Designing a minibinder against an archaeal PIN domain protein

Our target was a ribonuclease PIN domain-containing protein from a Euryarchaeota archaeon, with this sequence: MAQKAERVLDAGALLNSNFFLFERALIPPSVADEVKSRSEILVALIESGSVRIKSPSEKTVGKVRAVATEMGETGALSEADIDALALALEEKAVLITDDFHVQNVAEALGVEYQHVTERIREKRHWKRRCVNCGKTYPQRYRGVRCPICGGRIVYSSN

We began with a helical minibinder of 66 residues: NSERERREREATRLMIKLGEMGLESAGNKKEVRAYRKLFLRLAKKHPELKEISEEVAEIFEELLAQ

This is the structural model for those sequences.
Amino acid sequence: MAQKAERVLDAGALLNSNFFLFERALIPPSVADEVKSRSEILVALIESGSVRIKSPSEKTVGKVRAVATEMGETGALSEADIDALALALEEKAVLITDDFHVQNVAEALGVEYQHVTERIREKRHWKRRCVNCGKTYPQRYRGVRCPICGGRIVYSSN
Amino acid sequence: NSERERREREATRLMIKLGEMGLESAGNKKEVRAYRKLFLRLAKKHPELKEISEEVAEIFEELLAQ
């Protein structure tokens, strides 16, 4: 197993997921380029150690591109997809992707993959908090008002 | 005010971390450039942080000049 990196994210996983679920993930430079609209969140994930940028070798990228070509998948895959597959192959990591075309090539390469939603369902890092007194409640608390002071209960990050 | 100071300290920490990640990626210019792009976007949002921004920018310039 790779030291502290067990997962590789494709751009879709990074763009469309709850960032709090990523604990030790790698992305290639090309995936970082595709998610510029979320650069502040990405920087925070890098600062916390949850995400790191790592470049796959050109040799492995070439191998992945060749496999994708043989399968007729190159038209459906971006450079970022190819790089994510190559990185996952080199690192023996699990590729996090919901893209069917990426998954097809991953299977041909022997790269294990998982859907994004399987990670999201188990990790919620928000809670319910009273804006007046600050008391916190479980995320499944449904009251609109704080039972202690009557203040509004809102979702809050921690 | 204290909220502005807190945001400025947070941005400073992030800039420093990006510089550190760049240094850890020395020798791989694709990785260095990726971290630099993130740094440049952060620095653009915080023009008041000139001193640290120039210091980190110099780190990336040195890494890419080699």
């Amino acid at each position: 197993m790779a030291q502290k990196a067990e997962r590789v994210l494709d751009a879709g996983a990074l763009l469309n997921s709850n960032f709090f679920l990523f604990e030790r993930a790698l992305i290639p430079p090309s995936v970082a380029d595709e998610v510029k609209s979320r650069s502040e969140i990405l920087v925070a994930l890098i600062e916390s150690g949850s995400v790191r940028i790592k470049s796959p070798s050109e040799k492995t990228v070439g191998k992945v591109r060749a496999v994708a070509t043989e399968m007729g998948e190159t038209g459906a895959l971006s450079e970022a997809d190819i790089d994510a597959l190559a990185l996952a192959l080199e690192e023996k990591a699990v590729l996090i992707t919901d893209d069917f075309h990426v998954q097809n090539v991953a299977e041909a390469l022997g790269v294990e993959y998982q859907h994004v939603t399987e990670r999201i369902r188990e990790k919620r890092h928000w809670k319910r908090r009273c804006v007046n007194c600050g008391k916190t409640y479980p995320q499944r608390y449904r009251g609109v008002r704080c039972p202690i002071c009557g203040g509004r209960i809102v979702y809050s990050s921690n | 005010n204290s909220e502005r100071e807190r945001r400025e300290r947070e941005a400073t920490r992030l800039m420093i971390k990006l510089g550190e990640m760049g240094l850890e990626s020395a020798g791989n210019k694709k990785e260095v450039r990726a971290y630099r792009k993130l740094f440049l976007r952060l620095a653009k949002k915080h023009p008041e942080l000139k001193e640290i921004s120039e210091e980190v920018a110099e780190i990336f310039e040195e890494l890419l000049a080699q």

The site centred on a hydrophobic patch of the target, formed by P29, L42, V43, I46 and I53 and ringed by charged residues such as D33, E40, E47 and R52. The binder laid its first two helices across it. All structures and outcomes here were computed, and none was measured. Each round mutated the best design so far, which I'll call the parent.

Round one changed K to R at position 37, in the binder's second helix, where the lysine formed a salt bridge with target D33. After this mutation, the binder was predicted to bind about as before, and the parent stayed. Arginine made the same bridge, so either positive side chain seemed to serve.

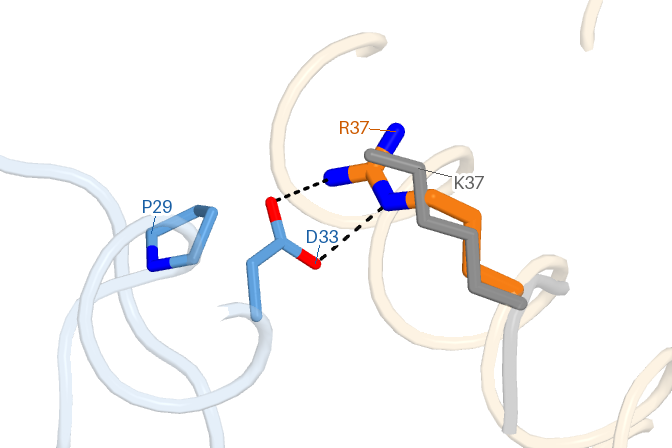
K to R at position 37, with the old side chain gray, the new one orange, and target residues P29 and D33 blue. In every panel, a dashed line is a polar contact in that particular model; some don't hold up in repeat predictions, and the text doesn't count them.

Round two changed N to S at position 28, a binder loop residue that only grazed target S55. Set against the parent, this variant was predicted to be a weaker binder. It could not be placed reliably on the target. So faint a contact hardly explained that, though the asparagine may have helped shape the loop.

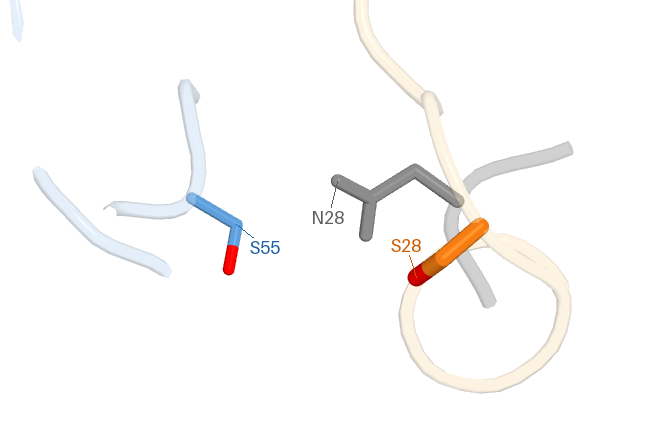
N to S at position 28, overlaid on the parent's pose beside target S55.

Round three changed A to D at position 34, where the second helix rested against target P29 and I53. The computed binding verdict was unfavorable. No dependable pose emerged, plausibly because a charged group is costly to bury against two nonpolar residues.

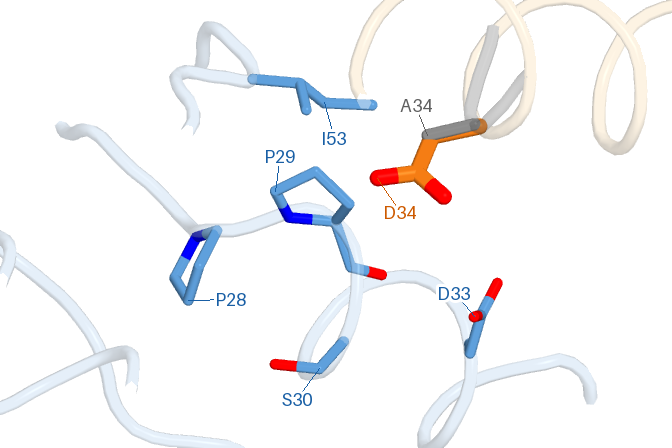
A to D at position 34, overlaid on the parent's pose near target P29, D33 and I53.

Round four changed K to L at position 30, a second-helix residue that brushed target P29, S55 and E58. This produced weaker predicted binding, with the binder's placement uncertain. Leucine may have been ill suited to a polar edge where lysine could complement the acidic E58.

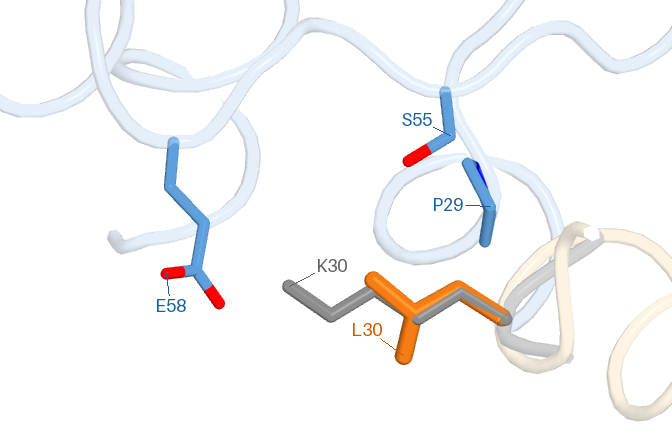
K to L at position 30, with target P29, S55 and E58.

Round five combined E to Y at position 31 with K to Y at position 45, both in the second helix. The glutamate lay against target K54 and S55 and hydrogen-bonded to the S55 backbone, while the lysine formed a salt bridge with target E40. After both mutations, the binder was expected to bind far more loosely. It had no convincing pose. Giving up both polar interactions could explain that, but their shares could not be separated.

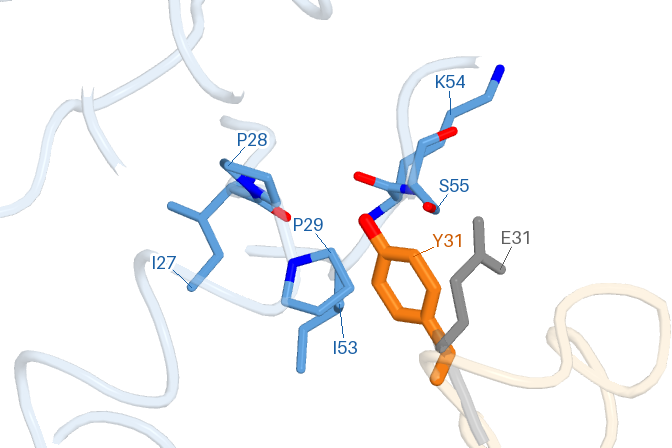
E to Y at position 31, overlaid on the parent's pose near target I53, K54 and S55.

Round six paired E to Y at position 31 with K to R at position 45, again replacing the partners of target K54, S55 and E40. Compared with the parent, this variant was a weaker binder in the prediction. Its pose was unresolved too. Since arginine preserved the charge at 45, suspicion fell on the tyrosine at 31, although that mutation was never tested alone.

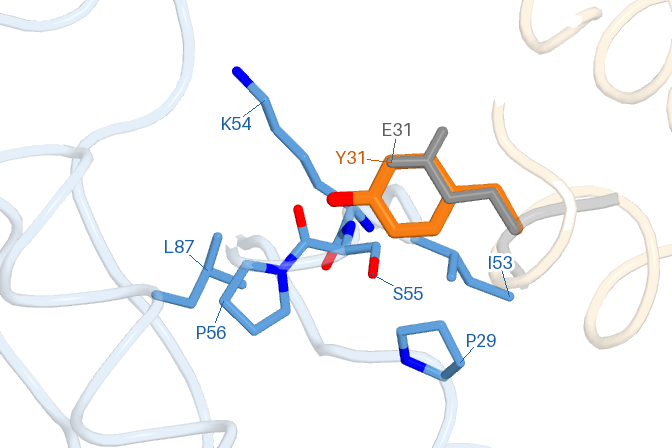
E to Y at position 31, overlaid on the parent's pose near target K54, S55 and P56.

Round seven changed L to I at position 38, where the second helix pressed against target L42 and V43. The modelled verdict on binding was unfavorable, and the new contacts could not be trusted. Isoleucine is just as greasy but branches closer to the backbone, so shape probably mattered here.

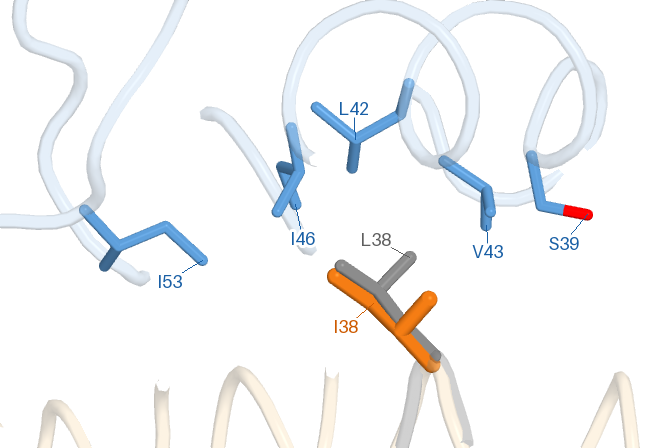
L to I at position 38, with target L42, V43 and I46.

Round eight changed K to R at position 30, returning to the lysine that skimmed target P29, S55 and E58. The result was essentially unaltered predicted binding, and the lysine stayed. Arginine lightly touched target P29, S55 and P56. Unlike leucine, it kept a long, positive side chain, which may be why it was tolerated.

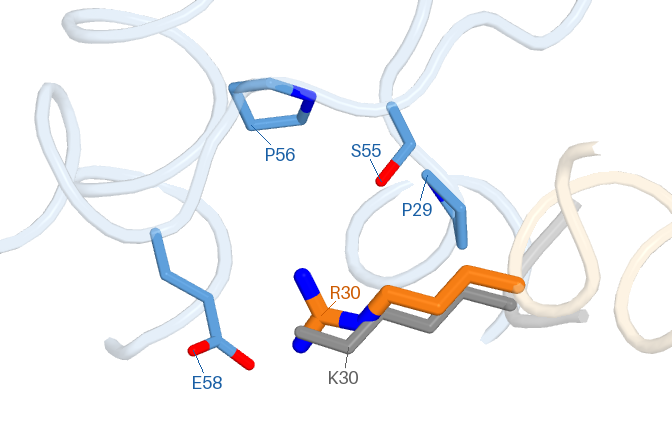
K to R at position 30, with target P29, S55, P56 and E58.

Round nine changed Y to W at position 35. This second-helix tyrosine nestled against target I46 and I53 and hydrogen-bonded to the I53 backbone. After the mutation, the binder was predicted to bind more loosely. No clear pose was found. Tryptophan is bulkier and lacks the hydroxyl, so it probably could not reproduce both the fit and the bond.

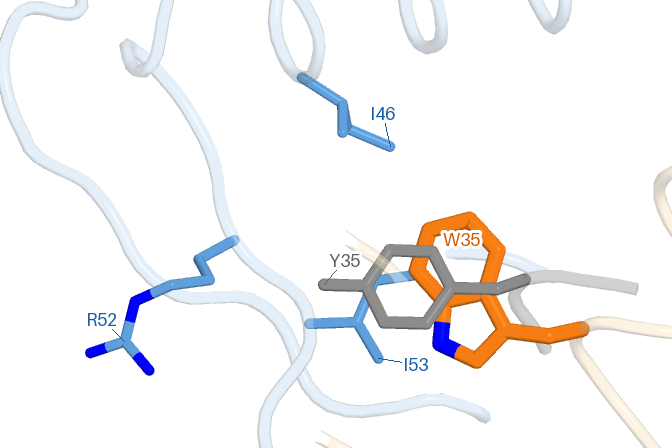
Y to W at position 35, overlaid on the parent's pose near target I46, R52 and I53.

Round ten changed M to W at position 21, where the first helix leaned on target R52. Next to the parent, the variant was expected to be a weaker binder. Its placement was doubtful, perhaps because a large, rigid ring could not fit where flexible methionine had.

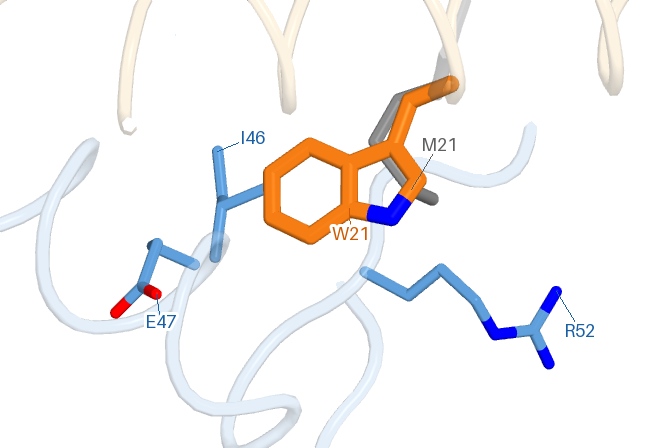
M to W at position 21, overlaid on the parent's pose near target I46, E47 and R52.

Round eleven changed K to N at position 45, the salt-bridge partner of target E40. The predicted binding verdict was neutral, and the parent was retained. Asparagine only just reached E40, and binder R41 lost its contact with target K36. Apparently neither interaction was essential, which added to the suspicion around position 31 in the earlier pairs.

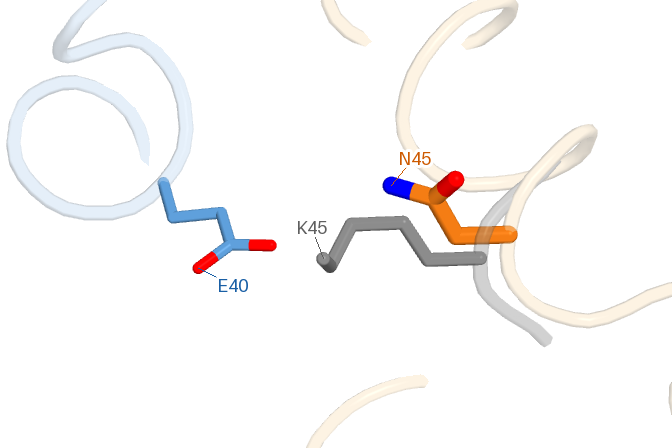
K to N at position 45, with target E40.

Round twelve combined K to E at position 17 with K to D at position 30. The former lysine, in the first helix, lay against target E47, and the latter grazed target P29, S55 and E58. Together the mutations produced weaker computed binding, without a credible pose. Each put an acid near a target glutamate, so repulsion at either could have been responsible.

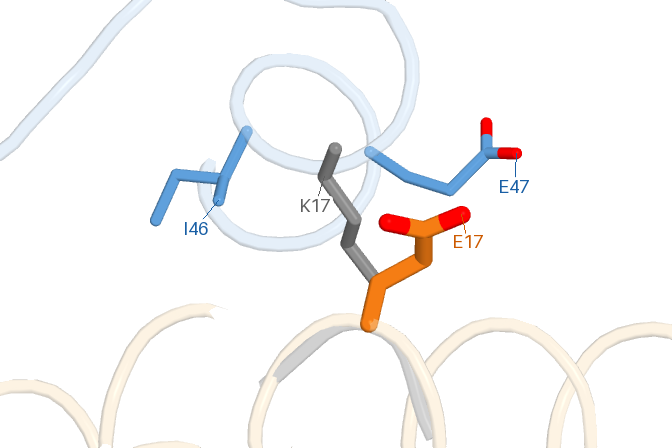
K to E at position 17, overlaid on the parent's pose near target I46 and E47.

Round thirteen combined K to S at position 30, at that same rim, with Y to E at position 35, whose ring covered target I46 and I53. After these mutations, the binder was expected to hold on more loosely. It could not be positioned with confidence. Trading the ring for a charge was a plausible cause, but losing the lysine may also have counted.

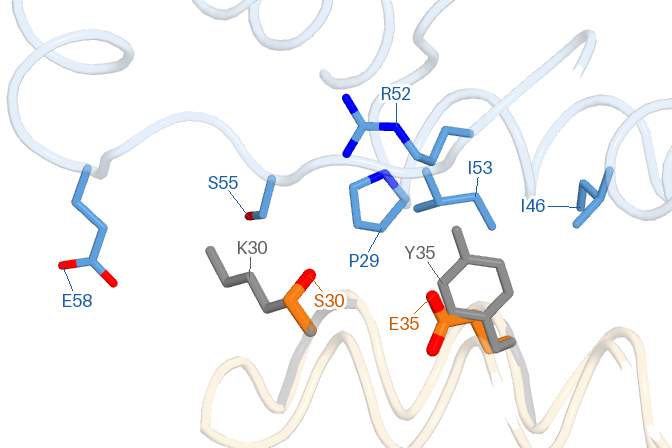
K to S at position 30 and Y to E at position 35, overlaid on the parent's pose near target P29, I46, I53 and E58.

Round fourteen changed A to L at position 34, the small residue facing target P29 and I53. Against the parent, still the starting design, this variant was modelled as a weaker binder. Its contacts remained uncertain. With both aspartate and leucine disfavored, the simplest inference was that there was little room here.

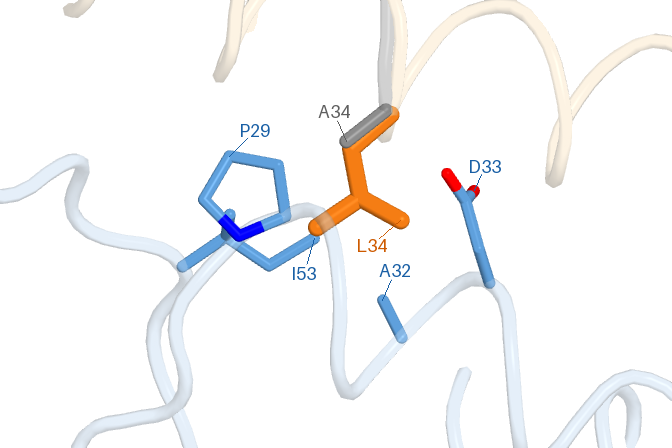
A to L at position 34, overlaid on the parent's pose near target P29, D33 and I53.

Round fifteen changed M to E at position 21, the methionine resting on target R52. The computed binding verdict was favorable, and this variant became the parent. You might expect a salt bridge with R52, but the modelled glutamate packed against target I46 instead. A slimmer side chain than tryptophan, with some longer-range attraction to the arginine, may have suited the spot, though the contacts did not settle it.

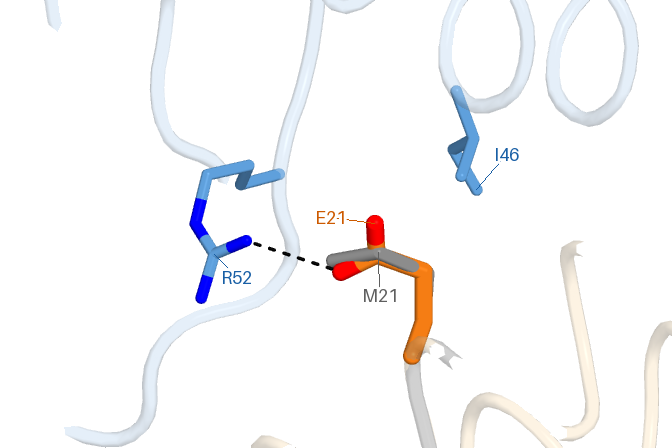
M to E at position 21, with target I46 and R52.

Round sixteen combined A to S at position 57 with E to R at position 58, in the binder's third helix, where neither residue had a lasting contact with the target. The pair produced far tighter predicted binding, and both were carried forward. Neither new residue steadily touched the target, so contacts did not explain the gain. An effect on the binder's fold or overall charge was possible, and neither mutation could be credited alone.

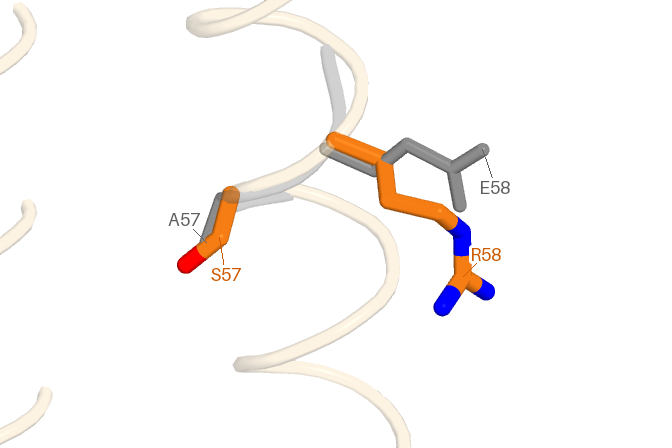
A to S at position 57 and E to R at position 58, with no target residue near enough to draw.

Round seventeen changed L to E at position 14, where the first helix met target V43 and E47. After this mutation, the binder was predicted to bind tighter, and it became the parent. Glutamate kept both contacts and added a salt bridge with target R152. Binder R6 also came to lie against target C149 and G150, hydrogen-bonding to the C149 backbone, while binder E21 lost its contact with target I46. The gain probably came from engaging this loop near the target's C-terminus.

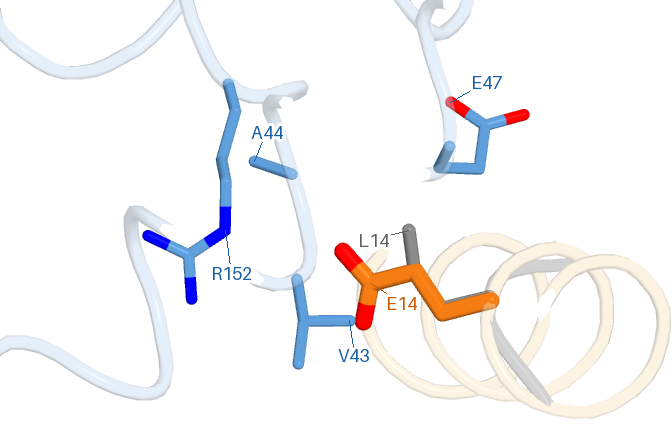
L to E at position 14, with the previous binder overlaid on the new pose near target V43, E47 and R152.

Round eighteen changed Y to R at position 35, the tyrosine that sat on target I46 and I53 and bonded to the I53 backbone. Set against the parent, this variant was predicted to be a far weaker binder. No reliable pose remained. Like the other replacements here, arginine probably could not match tyrosine's fit, and it brought a charge to a hydrophobic surface.

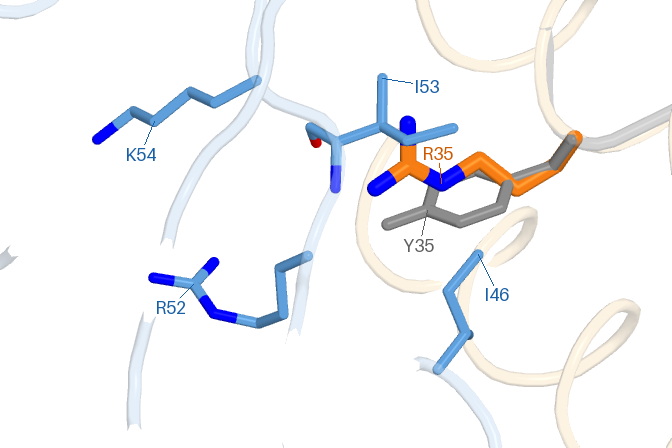
Y to R at position 35, overlaid on the parent's pose near target I46, R52, I53 and K54.

The best design overall came from round seventeen and carried the new residues E14, E21, S57 and R58. It had a confidently modelled interface and was predicted to bind far better than the start. Its sequence was: NSERERREREATREMIKLGEEGLESAGNKKEVRAYRKLFLRLAKKHPELKEISEEVSRIFEELLAQ

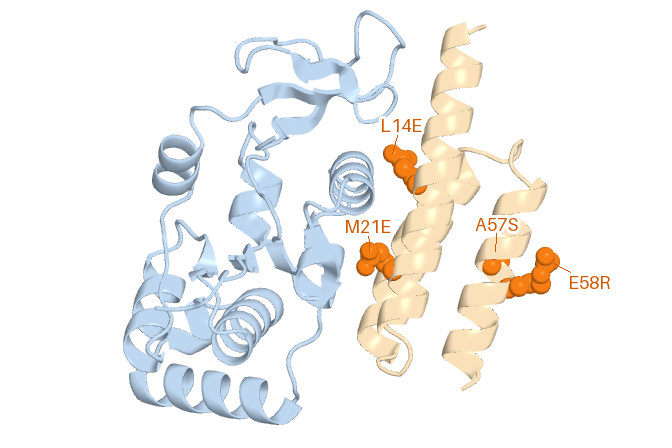
The whole final complex, with the target pale blue, the binder pale orange, and side chains that differ from the start as orange spheres.

So what did this target want? At the centre, the predictions favored a closely fitted second helix: a small A34 against target P29 and I53, Y35 with its ring on target I46 and I53 and its bond to the backbone, and L38 against target L42 and V43. Binder E31, bonded to the backbone of target S55, also seemed worth keeping, though it was only changed in pairs.

Around that centre, they favored complementary charges. In the final model, binder K30, K37, K45 and R13 paired with target E58, D33, E40 and E47, respectively. Arginine served equally at 30 and 37, and the charge at 45 was dispensable when tested. On the first helix, K17 and L18 covered target I46, E10 bridged to target R145 and R152, E14 also reached R152, and R6 held the backbone of target C149. Glutamate at 21 and the S57 and R58 pair were favored as well, for reasons the contacts left open.

The predictions argued against larger residues at 34, replacing the tyrosine at 35, isoleucine at 38, tryptophan at 21, serine at 28 and leucine at 30, and against acids placed together at 17 and 30. On the whole, they favored preserving the snug hydrophobic centre and looking for gains outside it.